The target is an alpha/beta hydrolase, possibly a single domain of the full protein.

Target sequence: MNPRVFIVHGWGAYPQDDWIPWLKSQLEDKGCEVYNPSMPDTEHPKIETWVQLLTKLVGEINETTYFVGHSIGCQTILRYLESLPSGKKVGGVVLVAPWVHLLPECVPTPEDKKIAHPWLTTPINWEKIKTHTNQITTIFSDNDGCVPLTDADIFQTRLETTPLIEHDKGHFSGSDNITELPSALSAVLNMIH

Starting binder sequence: MTAIEEIKRLARENRFEELARYANAVLRSDPSLIERVRELTHSDEYSFRARMIIFDAVRKKEQ

Predicted complex (target, then binder):
Amino acid sequence: MNPRVFIVHGWGAYPQDDWIPWLKSQLEDKGCEVYNPSMPDTEHPKIETWVQLLTKLVGEINETTYFVGHSIGCQTILRYLESLPSGKKVGGVVLVAPWVHLLPECVPTPEDKKIAHPWLTTPINWEKIKTHTNQITTIFSDNDGCVPLTDADIFQTRLETTPLIEHDKGHFSGSDNITELPSALSAVLNMIH
Amino acid sequence: MTAIEEIKRLARENRFEELARYANAVLRSDPSLIERVRELTHSDEYSFRARMIIFDAVRKKEQ
Repeated sequence: MNPRVFIVHGWGAYPQDDWIPWLKSQLEDKGCEVYNPSMPDTEHPKIETWVQLLTKLVGEINETTYFVGHSIGCQTILRYLESLPSGKKVGGVVLVAPWVHLLPECVPTPEDKKIAHPWLTTPINWEKIKTHTNQITTIFSDNDGCVPLTDADIFQTRLETTPLIEHDKGHFSGSDNITELPSALSAVLNMIH
Repeated sequence: MTAIEEIKRLARENRFEELARYANAVLRSDPSLIERVRELTHSDEYSFRARMIIFDAVRKKEQ
């Protein structure tokens, strides 16, 4: 049975961006089926439409179904997990630069703030999420211009997992020359074994 | 065309790879432009992605 890995890109991004193509290739070489969908209206992400598409594409889940998210893609995965029926389990999730806060310079315009507002203010059901998997990895950068490093403490408390803090990775973006991410690959592979 | 006007053009045209390379090169060669470049991230004229590329260039120069 081949593991399935769903990779969800960030705001304004596409499946061919950042480290996603590299991770896909590495996982496929290990025998995984990898899905990296193009999320709807990437410039104006909405919780409802992103979670609905992910739900449709994932279909039936089991303990060999895995997820990797980048930034707002992490929130999409978390909100997808909290929507699952009781008793359903997935294999695990890797969250790259997840957030519950955004630094003001990352969302400087009124329109940016309006788009981000539901993602920042709609509660996340952390306890529900933990019922759907016991394999959660979070990865943060110590110089992310969008995600305050204090959010790593929040995810550690809420999800009961020690974050991996990487040095000098910015927001893990291709524009920062982050086109490979070995820590995310290792995290997924460790969950599968 | 000034360096700032070229950044604006690349951003308007969503030429993301060229924008990243050019904005970084401009700020490396003339750091005095940093505040003028940062101002572009506050404009609704450009896609969020284009503005994030500009933001990353500014942030890297400030490190």

All structures and effects on binding described here were computed with a model, not measured.

## Mutant 1

The binder received D44L, F48R and R49F. D44 had no steady partner, while F48 lay against target W11 and D112, and R49 met target G12 and formed a salt bridge with D17. Both F48 and R49 made backbone hydrogen bonds with target E43. The mutant came out far behind the starting design in the prediction. It could not be placed reliably, possibly because an aromatic contact and a charge pair were removed together.

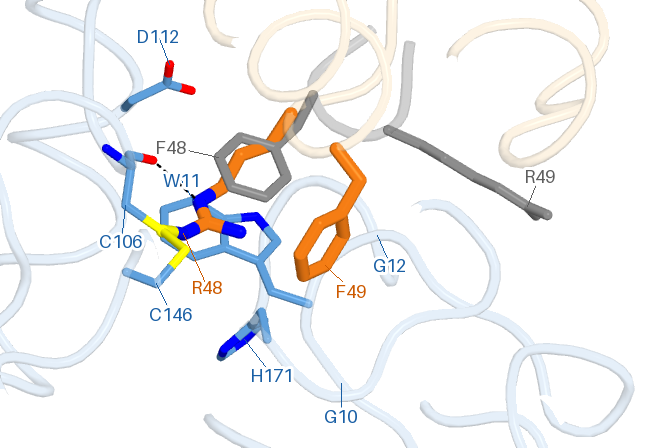
F48R and R49F near target W11, G12 and D112, with old side chains gray, new ones orange and target residues blue. The close-ups each come from a single predicted structure, whose polar contacts are dashed; the text counts only contacts that most of the models share.

## Mutant 2

T41Y, D44Y, F48I and K60H were combined. Besides the free D44 and the ring of F48, they replaced T41, which grazed target P108 and T109, and K60, which hydrogen-bonded to the backbone of target S175. By the model, this mutant was much less likely to bind. No dependable pose emerged. Isoleucine kept position 48 hydrophobic but may have fitted less well than a flat ring.

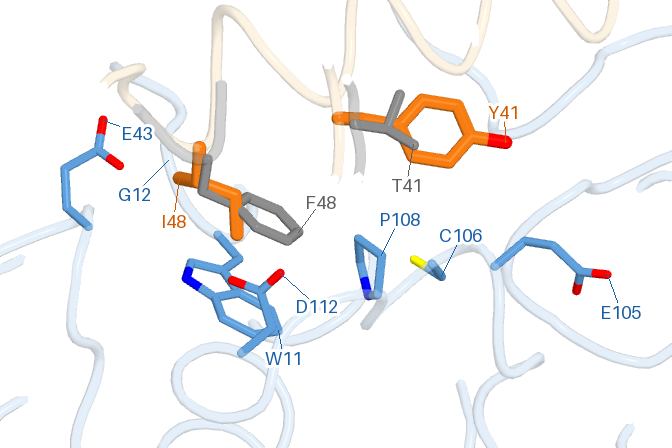
F48I and T41Y with target W11, P108 and D112.

## Mutant 3

The edits were S47D, R51S, I53N and F55K. Binder S47 and I53 had only brushed target E43 and S175, respectively, whereas R51 formed a salt bridge with target D112 and F55 rested on target E105 and G145. The set was predicted to be strongly deleterious, leaving the binder's position uncertain. Losing both the salt bridge and the ring was a plausible cause.

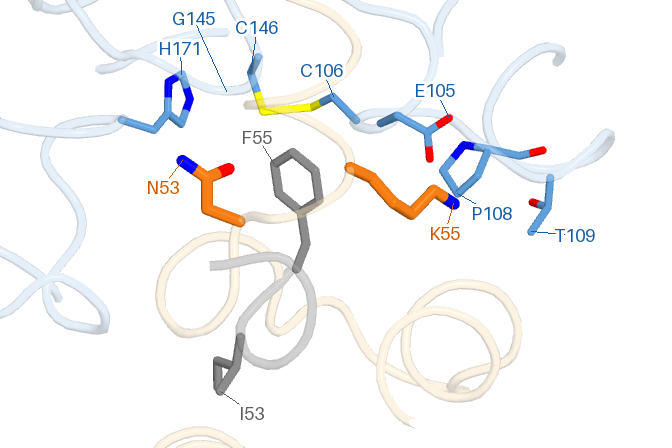
F55K and I53N, overlaid on the earlier design's pose, with target E105, G145 and C146.

## Mutant 4

This mutant carried F48W, R49E, K60R and Q63N. The old residues had engaged target W11 and D112, D17, S175 and N143, respectively, the last through a hydrogen bond. It fell far behind in the prediction and had no clear binding mode. Although the other edits were conservative, R49E put a negative charge where target D17 had paired with a positive one, which probably caused repulsion.

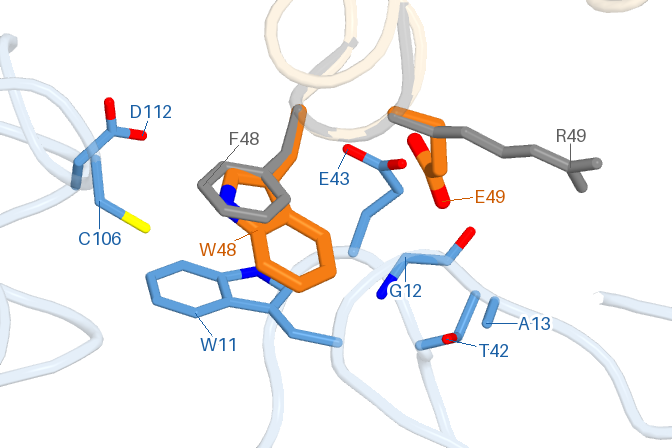
F48W and R49E, overlaid on the earlier design's pose, with target W11, G12, E43 and D112.

## Mutant 5

R49Q, M52I and F55Y all lay in the binder's fourth helix. R49 had paired with target D17, M52 had lain against target C106 and C146, and F55 had covered target E105 and G145. The model judged binding far less likely and found no reliable pose. Neutral glutamine cannot form a salt bridge, though the branched isoleucine or the added hydroxyl may also have mattered.

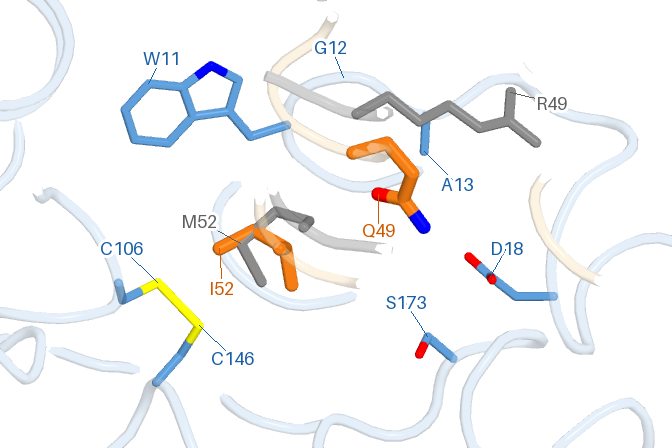
R49Q and M52I with target G12, C106 and C146.

## Mutant 6

S43V changed a binder loop residue that lightly touched target T109. It came with F48A and F55K, which replaced the rings lying against target W11 and D112 and against E105 and G145. The predicted effect was severely deleterious. The complex was poorly defined, most likely because much of the binder's nonpolar contact surface had gone.

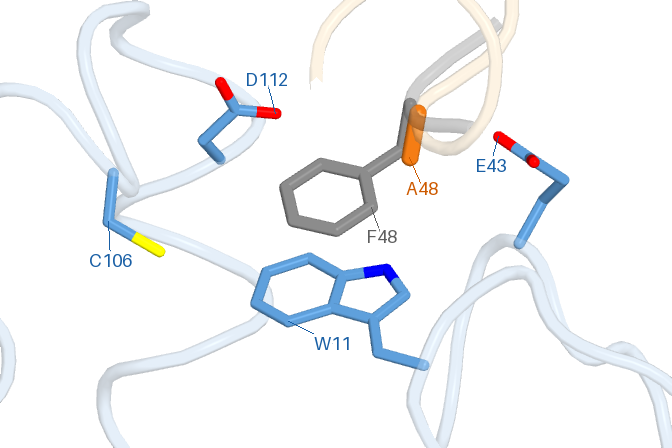
F48A, overlaid on the earlier design's pose, with target W11, E43, C106 and D112.

## Mutant 7

The edits were S43N, F48L, F55M and Q63N. They altered the slight contact with target T109, the rings beside target W11 and E105, and the hydrogen bond to target N143. This mutant also came out far behind in the prediction, without a trustworthy pose. Leucine and methionine preserved hydrophobicity, so ring shape may have mattered, although the two asparagine edits could have contributed.

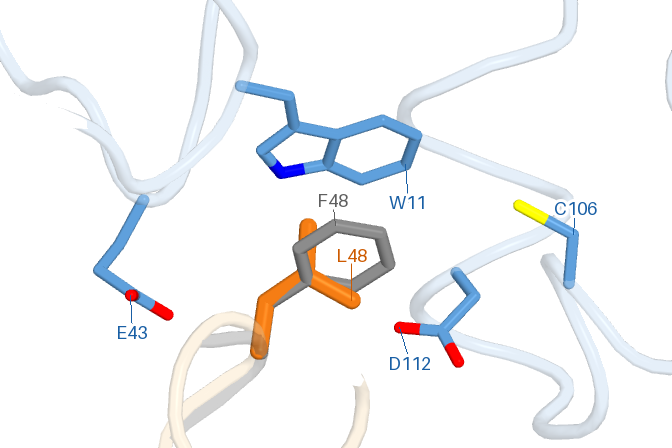
F48L, overlaid on the earlier design's pose, with target W11, C106 and D112.

## Mutant 8

S43E and S47D placed acids at binder loop positions that had skimmed target T109 and E43, and K60R replaced the lysine bonded to the backbone of target S175. Binding became much less likely, by the model, and the pose was unresolved. Both phenylalanines and R49 were intact, so keeping them was not sufficient. The new acids may have been repelled by the acidic target surface, including E43.

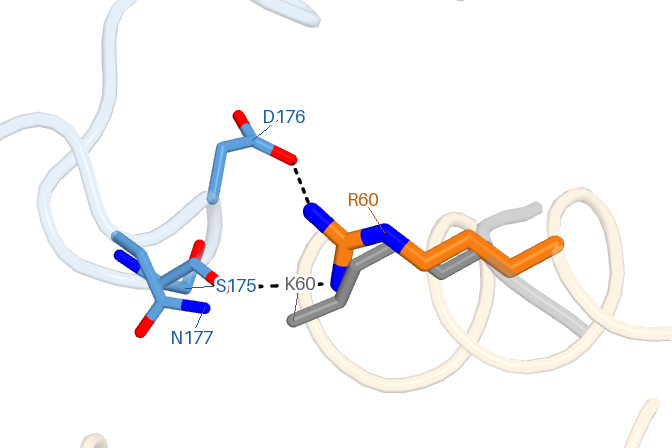
K60R with target S175, D176 and N177.

## Mutant 9

A20N, D44E, R49K and M52H were made together. A20 and D44 had no steady target contacts, R49 paired with target D17, and M52 sat against target C106 and C146. The mutant came out ahead in the prediction and became the best design so far, with all four edits carried forward.

Binder N20 now met target S175. E44 hydrogen-bonded to target T109 and the backbone of E111 and lay against both, probably helped by its extra length. K49 retained the arginine's contacts, including the salt bridge, and also touched target Y14. H52 left the cysteines for target H171, and the unchanged binder D56 settled against target S175. The wider interface may explain the gain, but no edit could be credited alone.

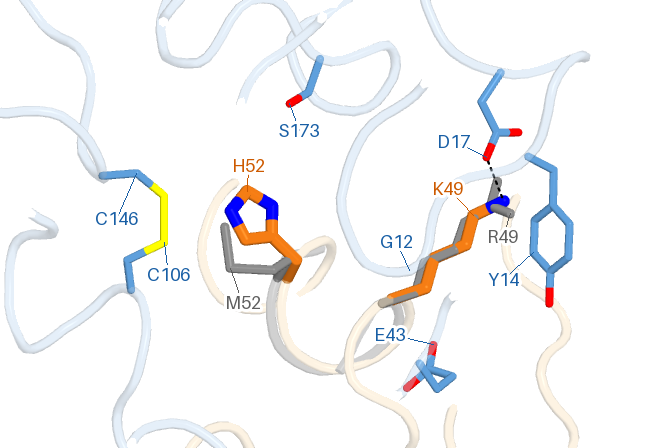
R49K and M52H with target G12, Y14, D17, C106 and C146.

## Mutant 10

The edits were R38K, I53V and D56S. R38 had no steady partner, and I53 only grazed target S175. D56 hydrogen-bonded to that serine but also pressed its negative charge against target D176. The combination was predicted to be beneficial. It became the best design so far, and all three edits were kept.

Binder S56 hydrogen-bonded to both S175 and D176, V53 lay against S175, and K38 remained free. Binder R59 exchanged its salt bridge with D176 for a hydrogen bond to the backbone of target N143 and contact with G145, while K49 lost touch with target Y14. Relief of the repulsion between the aspartates was a likely reason, though D56S was not tested alone.

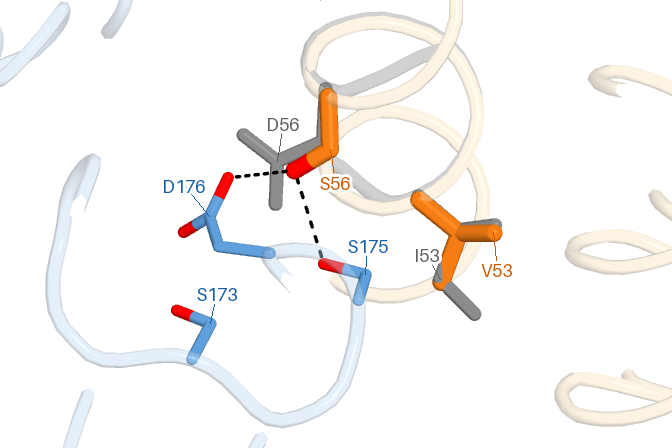
D56S and I53V with target S173, S175 and D176.

## Mutant 11

E44H, K49Y and K60G replaced the binder residues engaging target T109 and E111, G12 and D17, and S175 and D176, respectively. By the model, the mutant was far less likely to bind than the best design so far.

H44 kept the hydrogen bond to T109 but not the one to the E111 backbone. Y49 lay along target G12, A13, D17 and D18 and hydrogen-bonded to D18, but formed no salt bridge, and G60 had no steady contact. Binder N20 gained a hydrogen bond to target N177. The new contacts apparently did not make up for those of the charged side chains.

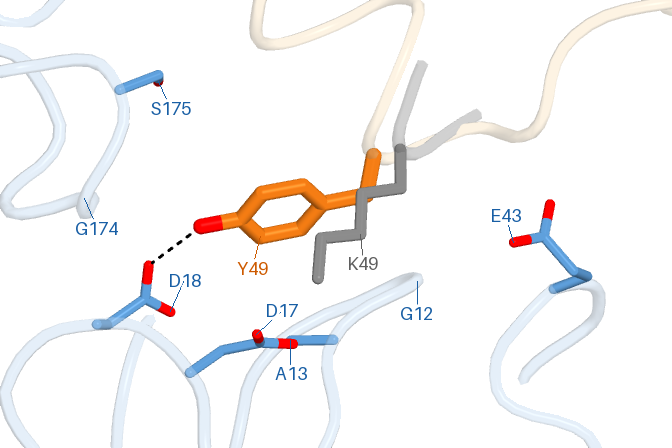
K49Y with target G12, A13, D17 and D18.

## Mutant 12

F48N, K49S and F55V shortened the side chains that met target W11 and D112, G12 and D17, and E105 and G145, respectively. The prediction put this mutant far behind the best design so far and gave it no settled position. With both rings and the salt bridge gone, the fourth helix probably had too little to hold it.

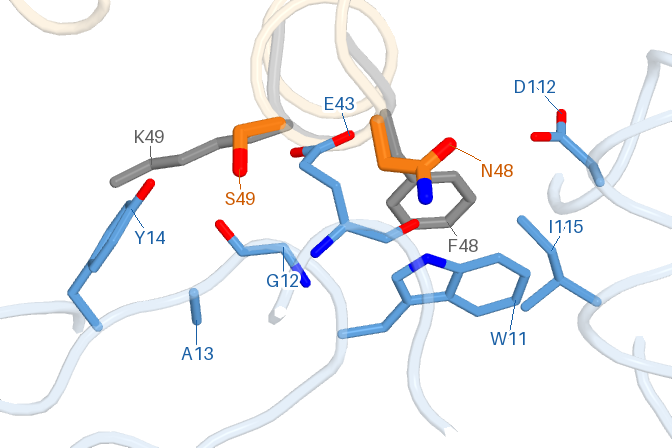
K49S and F48N, overlaid on the earlier design's pose, with target W11, G12 and D112.

## Mutant 13

The edits were N20D, R51F, S56D and K60E. Binder N20, S56 and K60 had all contacted target S175, the latter two also reaching D176, and R51 had paired with target D112. These changes were predicted to be highly deleterious, and no reliable complex formed in the model. Gathering acids near D176 while removing the partner of D112 probably made the charges a poor match.

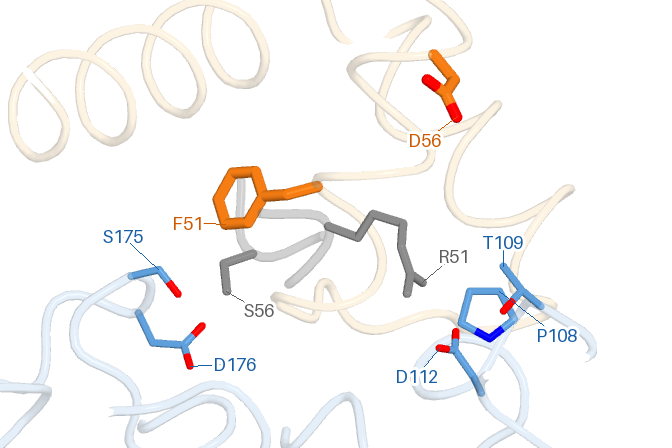
R51F and S56D, overlaid on the earlier design's pose, with target D112, S175 and D176.

## Mutant 14

This mutant combined E44Q, V53L and K60P. E44 had bonded to target T109 and the E111 backbone despite sharing that glutamate's charge, V53 had touched target S175, and K60 had engaged S175 and D176. It came out far behind in the prediction.

Q44 kept T109 but lost E111, L53 still met S175, and P60 made no steady contact. Binder R59 returned from target N143 and G145 to its salt bridge with D176. Any relief of repulsion at position 44 was apparently outweighed by the lost bonds, and proline may also have disturbed the helix.

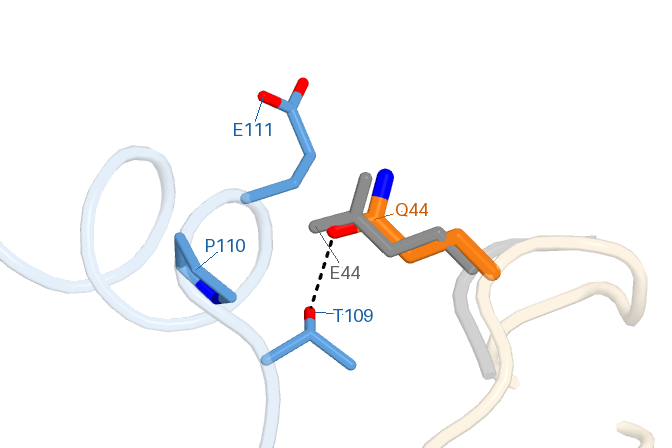
E44Q with target T109, P110 and E111.

## Mutant 15

E44R, K49I and F55Q changed the binder's contacts with target T109 and E111, G12 and D17, and E105 and G145, respectively. The model rated the mutant much less likely to bind and could not place it with confidence. Arginine might have complemented E111, but any such benefit was probably swamped by losing the salt bridge and the ring.

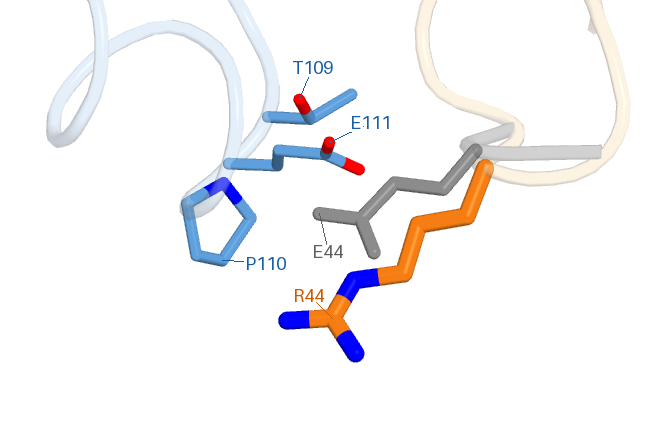
E44R, overlaid on the earlier design's pose, with target T109, P110 and E111.

## Mutant 16

The edits were F48R, K49T, F55L and K60R, at residues that had engaged target W11 and D112, G12 and D17, E105 and G145, and S175 and D176, respectively. The predicted effect was strongly deleterious.

The binder shifted. R48 still met W11, formed a salt bridge with D112 and hydrogen-bonded to the backbone of target C106. However, T49 bonded only to the G12 backbone, L55 touched only E105, and R60 kept only its bond to S175. Binder E44 and R59 lost their hydrogen bonds to target T109 and N143. The new salt bridge seemingly could not offset losses spread across the interface.

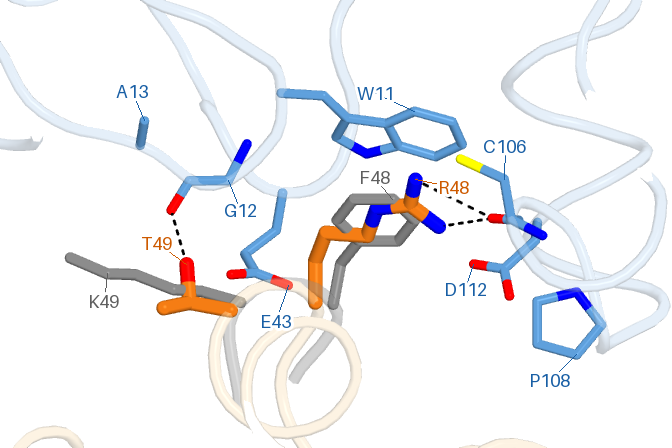
F48R and K49T with target W11, G12, C106 and D112.

## Mutant 17

E44D, K49V, F55R and S56N replaced binder residues that had contacted target T109 and E111, G12 and D17, E105 and G145, and S175 and D176, respectively. The mutant trailed far behind in the prediction, with an uncertain pose. Aspartate had made no steady contact at position 44 in the starting design and was probably too short, while the salt bridge and ring were again removed.

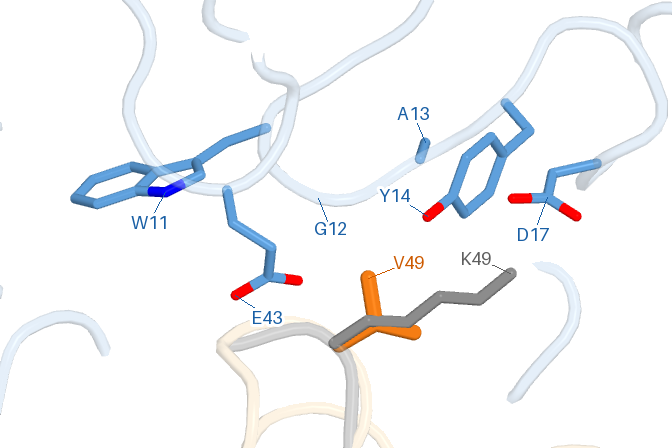
K49V, overlaid on the earlier design's pose, with target G12, D17 and E43.

## Mutant 18

K49H, H52V and Q63M were combined. K49 had paired with target D17, and Q63 had hydrogen-bonded to target N143. In the best design so far, H52 lay against target H171 and hydrogen-bonded to S173. By the model, binding was far less likely.

H49 kept contact with target G12 and E43 but lost D17. V52 only brushed target S175, and M63 touched N143 without a hydrogen bond. Binder K38 gained a salt bridge with target E105, although binder E62 also came close to that like charge. The loss of polar interactions at each edited site probably explained the result.

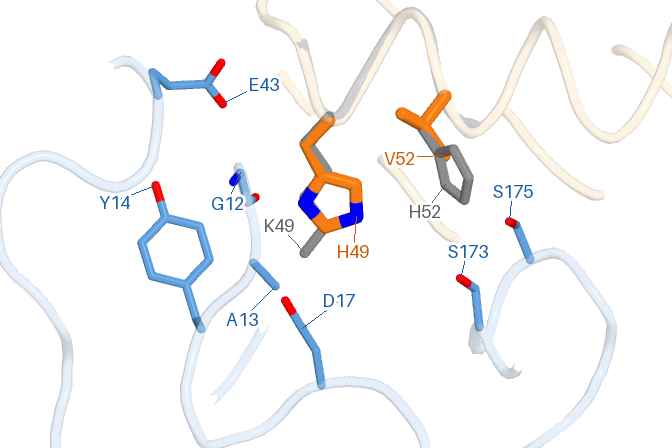
K49H and H52V with target G12, D17, S173 and S175.

## What the predictions favor

The best design overall was mutant 10, which carried A20N, R38K, D44E, R49K, M52H, I53V and D56S. It came out ahead of the starting design in the prediction, and its interface was modelled with confidence.

Final binder sequence: MTAIEEIKRLARENRFEELNRYANAVLRSDPSLIERVKELTHSEEYSFKARHVIFSAVRKKEQ

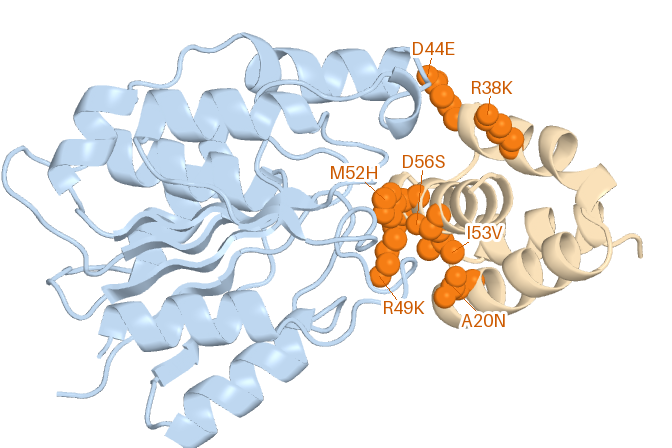
The whole final complex, with the target pale blue, the binder pale orange and side chains that differ from the start as orange spheres.

Every mutant contained several edits, so the preferences at individual positions are inferences. The binder's fourth helix carried most of the interface. The predictions favor phenylalanine at position 48, against target W11 and D112, and at 55, against E105 and G145. They also favor long, positive side chains at 49, for target D17, and at 51, for D112. Every mutant that replaced either ring or removed either charge fell far behind.

Around this core, the predictions favor histidine at 52 for target H171 and S173, and a small, neutral hydrogen-bonding residue such as serine at 56 for S175 and D176. Binder N20, V53 and K60 also met target S175, while R59 and Q63 held target N143. In the stretch before the helix, H42 rested on target P108, and glutamate was favored at 44 for its reach to T109 and the E111 backbone.

The changes to avoid, by the model, are acids facing target D17, E43 or D176, nonpolar replacements for the hydrogen-bonding residues at 52 and 63, and glycine or proline at 60. Even conservative swaps such as F48W, F55Y and K60R appeared only in mutants predicted to bind far less well.